The target is an antibiotic biosynthesis monooxygenase from an Actinomycetes bacterium, or possibly one domain of it: MFALVVRFELRPEAVDDFDSLTSRTLAGIRADEGGTLLYVAARIADAPCSRVFMEIYSDRDAFDTHEQSSHTRRFLAERETMIESYRVEFLEPIDGKFPTW

The starting binder is a nanobody of 118 residues: QVQLQESGGGLVQAGGSLRLSCAASGTIYSTDSTGWYRQAPGKEREFVATILLDGSAAYADSVKGRFTISRDNAKNTVYLQMNSLKPEDTAVYYCAVWKFREGGKRYWGQGTQVTVSS

Structure prediction before any mutation:
Amino acid sequence: MFALVVRFELRPEAVDDFDSLTSRTLAGIRADEGGTLLYVAARIADAPCSRVFMEIYSDRDAFDTHEQSSHTRRFLAERETMIESYRVEFLEPIDGKFPTW
Amino acid sequence: QVQLQESGGGLVQAGGSLRLSCAASGTIYSTDSTGWYRQAPGKEREFVATILLDGSAAYADSVKGRFTISRDNAKNTVYLQMNSLKPEDTAVYYCAVWKFREGGKRYWGQGTQVTVSS
Repeated sequence: MFALVVRFELRPEAVDDFDSLTSRTLAGIRADEGGTLLYVAARIADAPCSRVFMEIYSDRDAFDTHEQSSHTRRFLAERETMIESYRVEFLEPIDGKFPTW
Repeated sequence: QVQLQESGGGLVQAGGSLRLSCAASGTIYSTDSTGWYRQAPGKEREFVATILLDGSAAYADSVKGRFTISRDNAKNTVYLQMNSLKPEDTAVYYCAVWKFREGGKRYWGQGTQVTVSS
């Protein structure tokens, strides 16, 4: 598995726009990305202008597919007007419980 | 890591044009963004425009229709074409790169002064 966590610090006036862009990106992920095992966008308690994305891919090729998709390239370009900064932690999963559906 | 060198700033009359360049040393990947920011005296640095390796771009509302960002991948250089310049565009313009593979570390150039006289 290939996993990462991204924390975004958003411009306060762009929070709603960022959430809208995220929803449109997730629609593409749901439709096209069979190798994306988890993609969750989350609010952070007591940090209303921050967001965390939790992402797990079946392998590096699945991550590369996600990076090259049109919905991801749109997200990467458009978010630049909305964020003040971001940080990425690349993860090696040790253990976990995954949804069974 | 990456080093950035801006050029192309100067003095221009309102309504005029300038073209800024940002030459990068080091590899830029598809998840990295290269952009322009500006800082006027007494103000915070603000976003101007950004571009990805594939040419996808986005702009601040204040510059849409007047500024165009582009890149030459062979030269590893990003350009900002600034048309219909206004006195409020006066600022130091900085190039920056966000490096995804380095956890989101941002690299800055030294800046280039743009002055628009009325």

The site spans helices and strands of the target. Its helical side presents Arg60, Phe63, Glu67 and the stretch from Arg73 to Thr81, while the strands contribute Leu4 and residues from Glu84 to Phe90. Numbering runs sequentially along each chain, without an antibody scheme. All structures and binding effects described here are computed, and none has been measured.

The nanobody's CDR1 and CDR2 loops face the helices, with framework residue Phe47 lying against the target's Glu80 and Thr81. CDR3 reaches the strands, where its Gly103 forms a backbone-to-backbone hydrogen bond with the target's Val88. Each mutant is made from the current lead and compared with it, beginning with the starting nanobody.

We begin with Ala57Thr in CDR2, where the alanine only grazes the target's Ala77. Predicted binding is essentially unchanged, and the lead stays as it is. Threonine is just as marginal a contact, which suggests that the extra atoms find little to engage.

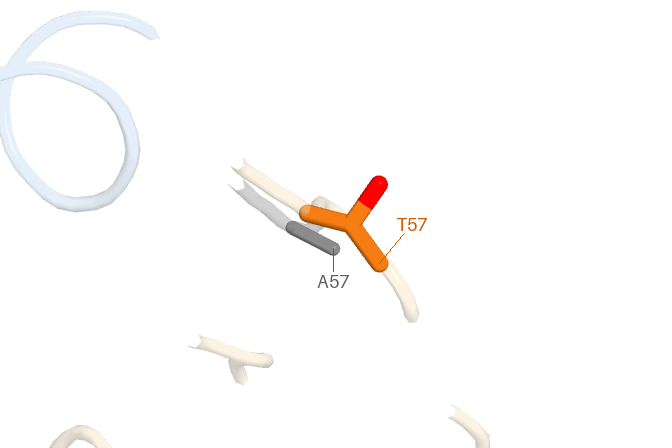
Ala57Thr, with the old side chain in gray and the new in orange; target residues are blue in these close-ups, but none is near enough to be drawn here. The close-ups each come from a single predicted structure, whose polar contacts are dashed; the discussion ignores those that don't recur across predictions.

Thr50Val alters a CDR2 residue that rests against the target's Glu80. This mutation is expected to hurt and is dropped. Valine still meets Glu80 and also reaches the target's Ala77. The two side chains are nearly the same shape, so the likely cost is replacing a hydroxyl with a methyl beside a carboxylate.

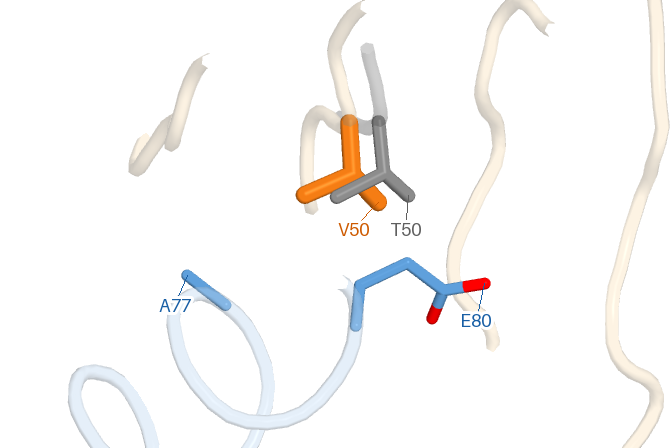
Thr50Val with the target's Ala77 and Glu80.

The next mutant combines Thr31Val in CDR1 with Leu52Phe in CDR2. Thr31 touches the target's Glu67, and Leu52 sits on its Leu76 and Ala77. Together they are expected to hurt badly, and neither is kept. No reliable complex emerges. The ring may be too bulky, or valine may be a poor neighbor for glutamate, but the pair does not tell us which.

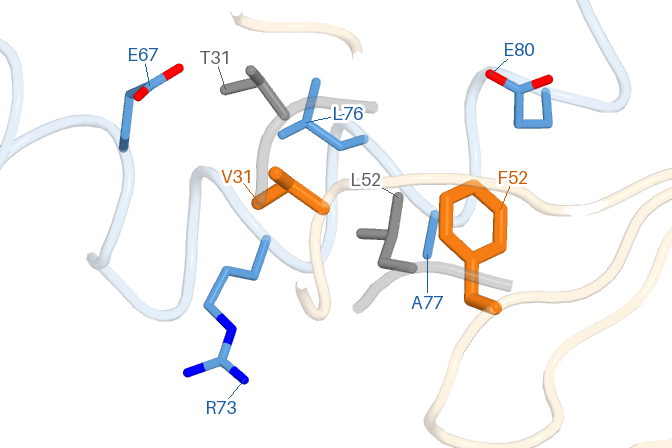
Leu52Phe and Thr31Val with the target's Glu67, Arg73, Leu76, Ala77 and Glu80.

Leu52Gly removes the side chain that covers the target's Leu76 and Ala77. We expect this to hurt greatly, so leucine stays. The binding mode becomes uncertain, plausibly because glycine leaves a hydrophobic patch uncovered and makes the loop more flexible.

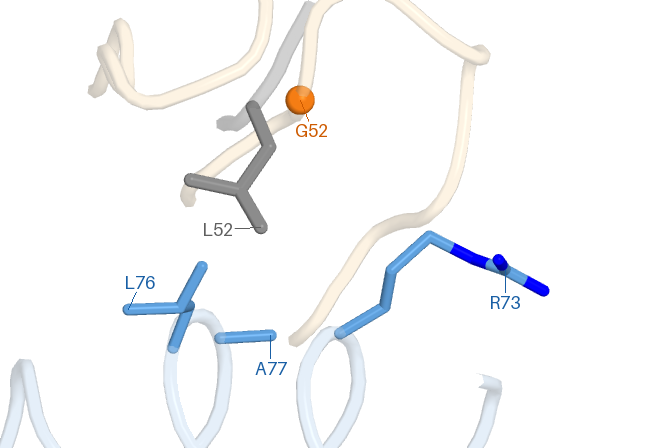
Leu52Gly with the target's Arg73, Leu76 and Ala77.

Ser56Thr adds a methyl group to a CDR2 residue that lightly brushes the target's Ala77. The change is expected to help, and this mutant becomes the current lead. Threonine makes only glancing contact with the target's Arg73 and Ala77, but the binder's Ala58 now settles against Ala77. The benefit may therefore come from how the loop sits as a whole.

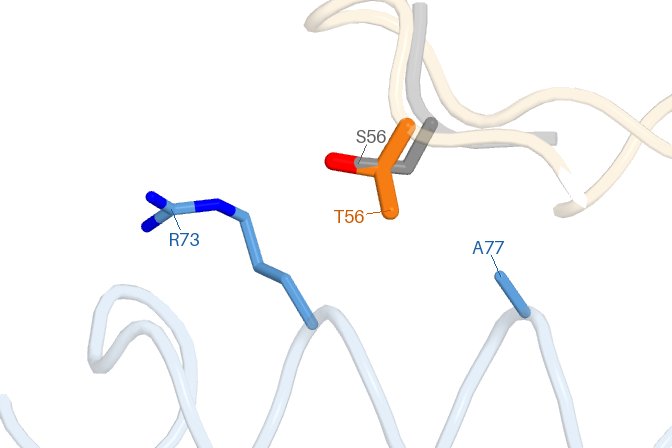
Ser56Thr with the target's Arg73 and Ala77.

Leu52Arg puts a charge where leucine, in this lead, lies against the target's Arg73 and Leu76. It is expected to hurt severely and is rejected. Arginine still touches Leu76 but comes close to the target's Arg79, which probably repels it. Elsewhere, the binder's Thr31 loses the target's Glu67, Ser33 loses its hydrogen bond to Glu80, and Thr50 loses Ala77.

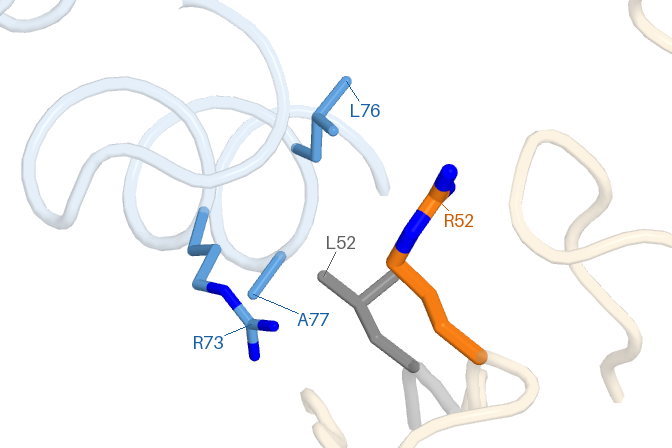
Leu52Arg with the target's Arg73, Leu76 and Ala77.

Now consider Asp54Ser, at a CDR2 aspartate that forms a salt bridge with the target's Arg73. The substitution is expected to hurt, and aspartate is retained. Serine hardly reaches Arg73. The binder gains packing from Ser33 on the target's Glu80 and from Thr56 on Arg73, but this apparently cannot replace the charge pair.

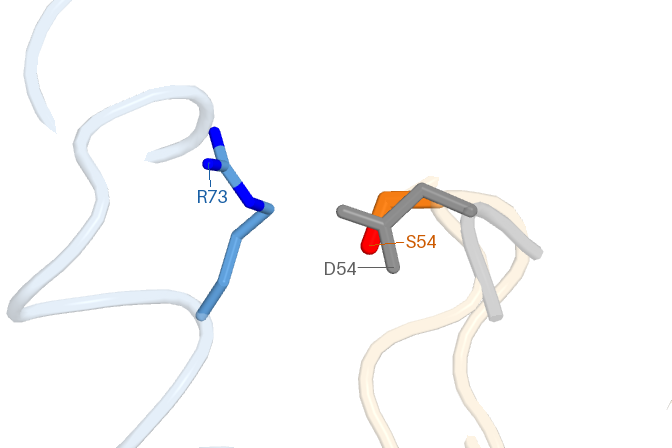
Asp54Ser with the target's Arg73.

Thr50Arg replaces a threonine that now contacts the target's Ala77 and Glu80 and hydrogen-bonds to the latter. This one is expected to hurt a great deal and is discarded. Arginine does form a salt bridge with Glu80, and the binder's Thr56 moves onto Ala77. However, the binder loses the contacts of Leu52 with Arg73 and of Ala58 with Ala77, along with Trp98's hydrogen bond to Glu80. The long side chain seems to disturb its neighbors more than the salt bridge can repay.

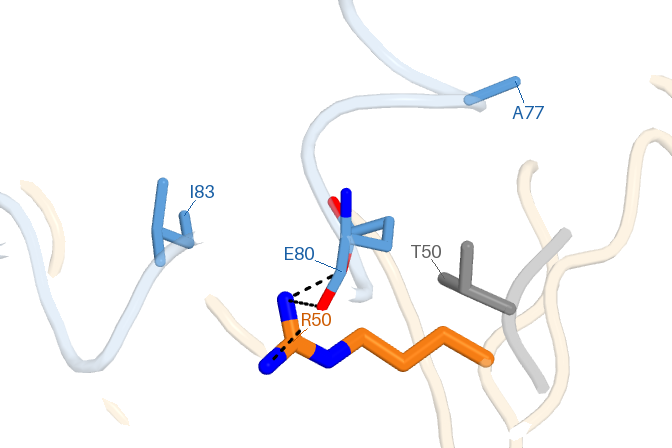
Thr50Arg with the target's Ala77, Glu80 and Ile83.

Ala58Asn enlarges a CDR2 residue nestled against the target's Ala77 and Glu78. Binding is expected to be hurt substantially, so the lead keeps alanine. Asparagine holds on to Ala77 but loses Glu78. A larger, polar group may fit poorly this close to the helix, though that lost contact hardly explains so large an effect.

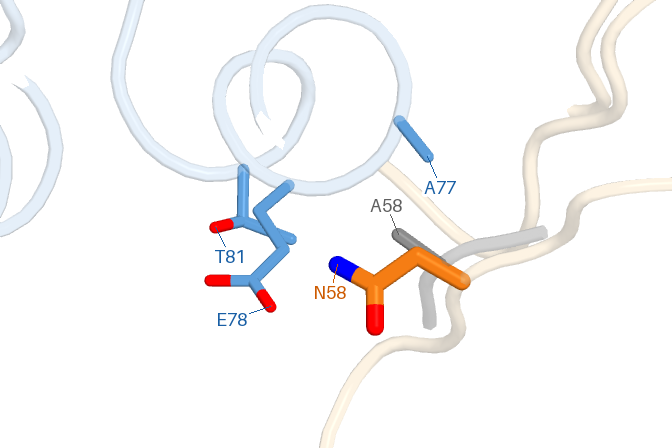
Ala58Asn with the target's Ala77, Glu78 and Thr81.

In CDR1, Ser33Leu changes a serine that hydrogen-bonds to the target's Glu80. It is expected to hurt heavily and goes no further. The mutant has no dependable docked structure. Leucine cannot supply the hydrogen bond and probably needs more room than is available.

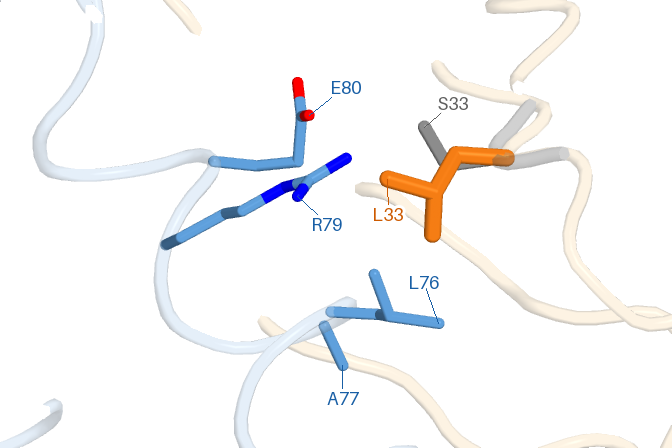
Ser33Leu with the target's Leu76, Ala77, Arg79 and Glu80.

Arg101Tyr takes us to CDR3, where the arginine lies near the target's Arg60. We expect this mutation to help, and it joins Ser56Thr in the current lead. Tyrosine hydrogen-bonds to Arg60 and leans on the target's Phe90, while the binder's Ser33 gains packing against Glu80. The likely explanation is that a repulsion between positive charges gives way to favorable polar and aromatic contacts.

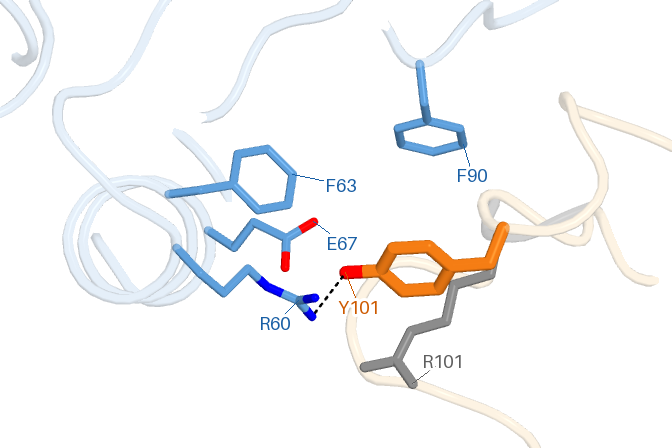
Arg101Tyr with the target's Arg60, Phe63, Glu67 and Phe90.

Leu52Arg returns, paired with Gly104Phe in CDR3. Leu52 now covers the target's Arg73, Leu76 and Ala77, while Gly104 skims its Tyr86 and Val88. The pair is expected to hurt sharply and is set aside. The complex cannot be modelled with confidence. Leu52Arg was very damaging alone and may account for this, so we learn little about phenylalanine at 104.

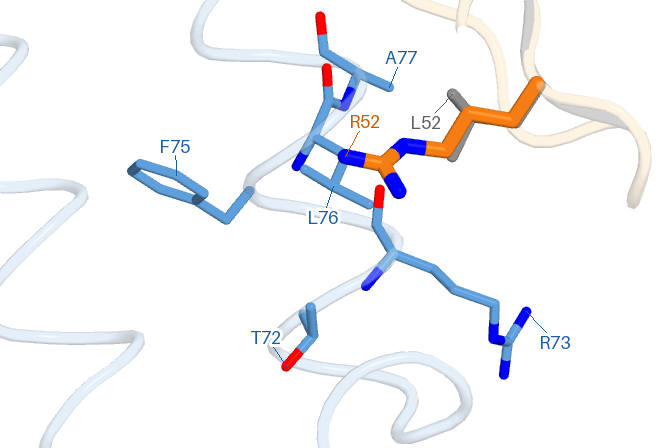
Leu52Arg, with the mutant laid onto the earlier design's pose, beside the target's Thr72, Arg73, Phe75, Leu76 and Ala77.

Phe100Tyr adds a hydroxyl to the CDR3 ring that sits among the target's Leu4, Phe63, Tyr86, Val88 and Phe90. The addition is expected to hurt, and phenylalanine remains. Tyrosine loses Leu4 while keeping the other contacts. This largely hydrophobic pocket probably accommodates a polar tip poorly.

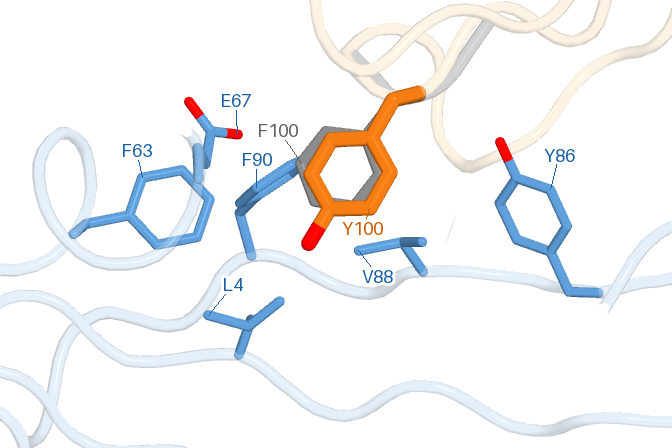
Phe100Tyr with the target's Leu4, Phe63, Glu67, Tyr86, Val88 and Phe90.

Another double mutant combines Thr31Asn with Trp98Arg in CDR3. Thr31 rests on the target's Glu67, while Trp98 hydrogen-bonds to its Glu80 and lies along Glu84, Ser85 and Tyr86. The combination is expected to help, and both mutations enter the current lead. Asn31 hydrogen-bonds to Glu67, and Arg98 forms a salt bridge with Glu80 while packing against it and Tyr86. The backbone of the binder's Ser30 also gains a hydrogen bond to the target's Arg73. In exchange, the binder loses hydrogen bonds from Tyr37 to Glu80 and from Arg106 to the backbone of Glu84. Better pairing with the glutamates is a plausible reason, but neither mutation can be credited separately.

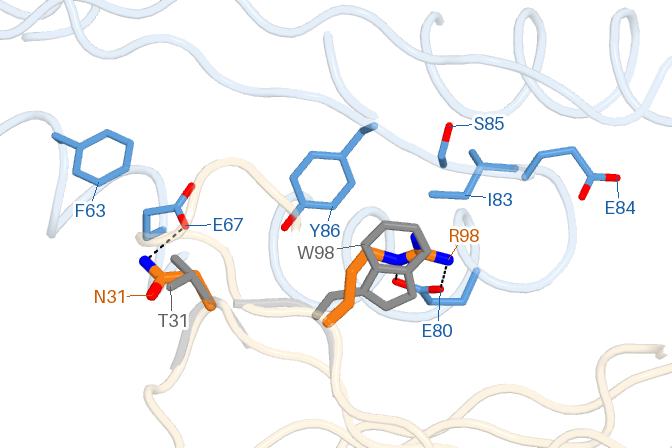
Trp98Arg and Thr31Asn with the target's Phe63, Glu67, Glu80, Ile83, Glu84, Ser85 and Tyr86.

Leu52Val shortens the hydrophobic side chain lying across the target's Arg73, Leu76 and Ala77. Conservative as it looks, it is expected to hurt markedly and is not adopted. Valine keeps Leu76 and Ala77 but falls short of Arg73, and the binder's Ser30 loses its hydrogen bond to that arginine. New packing by the binder's Asn31 on Glu67 and Asp54 on Arg73 does not compensate. Leucine's reach and shape seem to matter as well as its hydrophobicity.

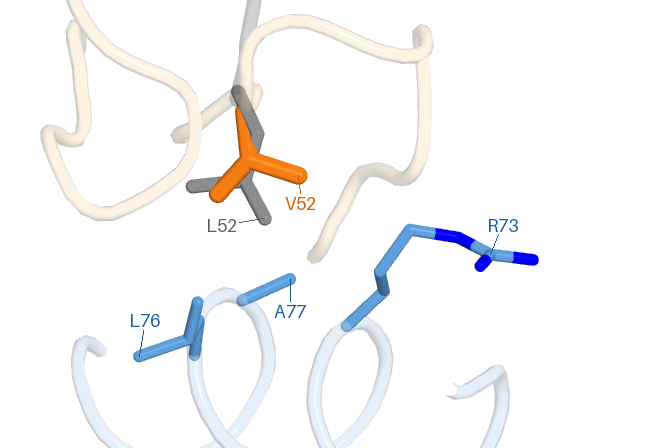
Leu52Val with the target's Arg73, Leu76 and Ala77.

Ser33Lys comes with Arg106Gln in CDR3. Ser33 both touches and hydrogen-bonds to the target's Glu80, whereas Arg106 has only slight contact with its Glu84. These changes are expected to hurt severely, and the lead takes neither. No trustworthy binding mode is found. Crowding at position 33 would agree with the leucine result, although Arg106Gln may contribute too.

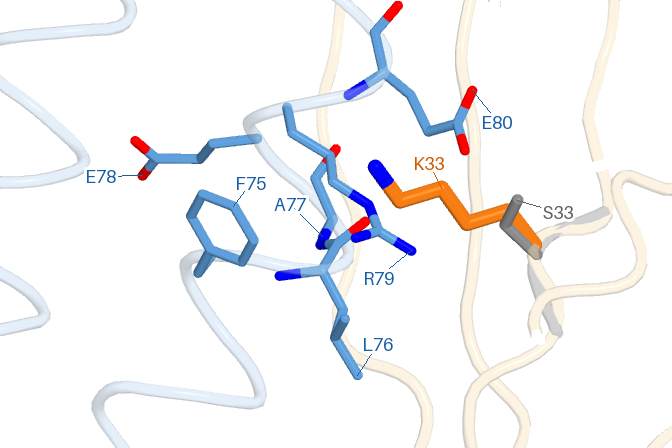
Ser33Lys, with the mutant laid onto the earlier design's pose, beside the target's Phe75, Leu76, Ala77, Glu78, Arg79 and Glu80.

Leu52Arg is tested alone on the updated lead, where leucine still spans the target's Arg73, Leu76 and Ala77. Again it is expected to hurt greatly, and the lead stands. Arginine keeps only Leu76 and approaches the like-charged Arg79 of the target. The binder's Arg106 regains its bond to the Glu84 backbone, but Ser30 loses its bond to Arg73 and Ser33 loses its hold on Glu80. Repulsion and poor fit remain the likely causes.

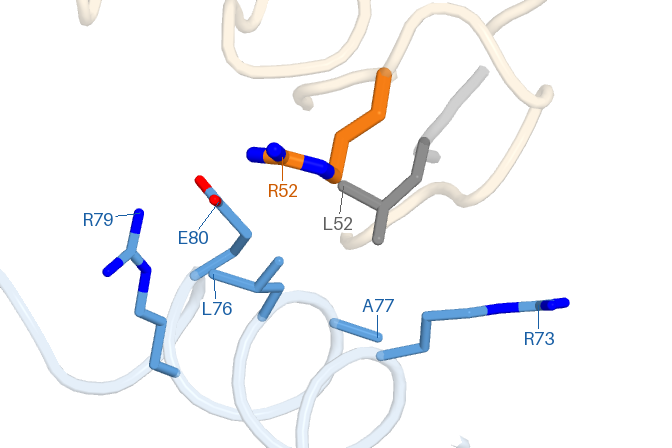
Leu52Arg with the target's Arg73, Leu76, Ala77, Arg79 and Glu80.

The best design overall carries Thr31Asn, Ser56Thr, Trp98Arg and Arg101Tyr. Its interface is modelled with confidence, and it is predicted to bind far better than the starting nanobody.

Its sequence is: QVQLQESGGGLVQAGGSLRLSCAASGTIYSNDSTGWYRQAPGKEREFVATILLDGTAAYADSVKGRFTISRDNAKNTVYLQMNSLKPEDTAVYYCAVRKFYEGGKRYWGQGTQVTVSS

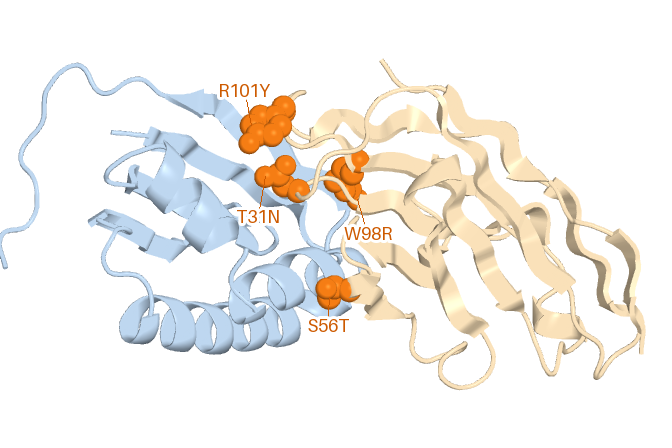
The whole final complex, with the target in pale blue, the binder in pale orange and the side chains that differ from the start as orange spheres.

Against this target, the predictions favor hydrophobic anchors of a particular shape. The binder's position 52 wants leucine across the target's Arg73, Leu76 and Ala77, and position 100 prefers phenylalanine to tyrosine in the pocket formed by Leu4, Phe63, Tyr86, Val88 and Phe90. The framework contact from Phe47 and the backbone bond from Gly103 persist in the best design, though neither residue was varied.

Around these anchors, the predictions favor partners for the target's charges: aspartate at 54 for Arg73, tyrosine at 101 for Arg60, and small hydroxyl side chains at 33 and 50 for Glu80. Asparagine at 31 and arginine at 98, facing Glu67 and Glu80, are supported as a pair. Near the target's Ala77, threonine is preferred at 56 and alanine at 58.

The predictions argue against positive charge at 52 or 101, close to the target's arginines, and against shrinking Leu52 or putting larger side chains at 33, 50 or 58. Even a salt bridge to Glu80 appears worthwhile only from a position with room for it.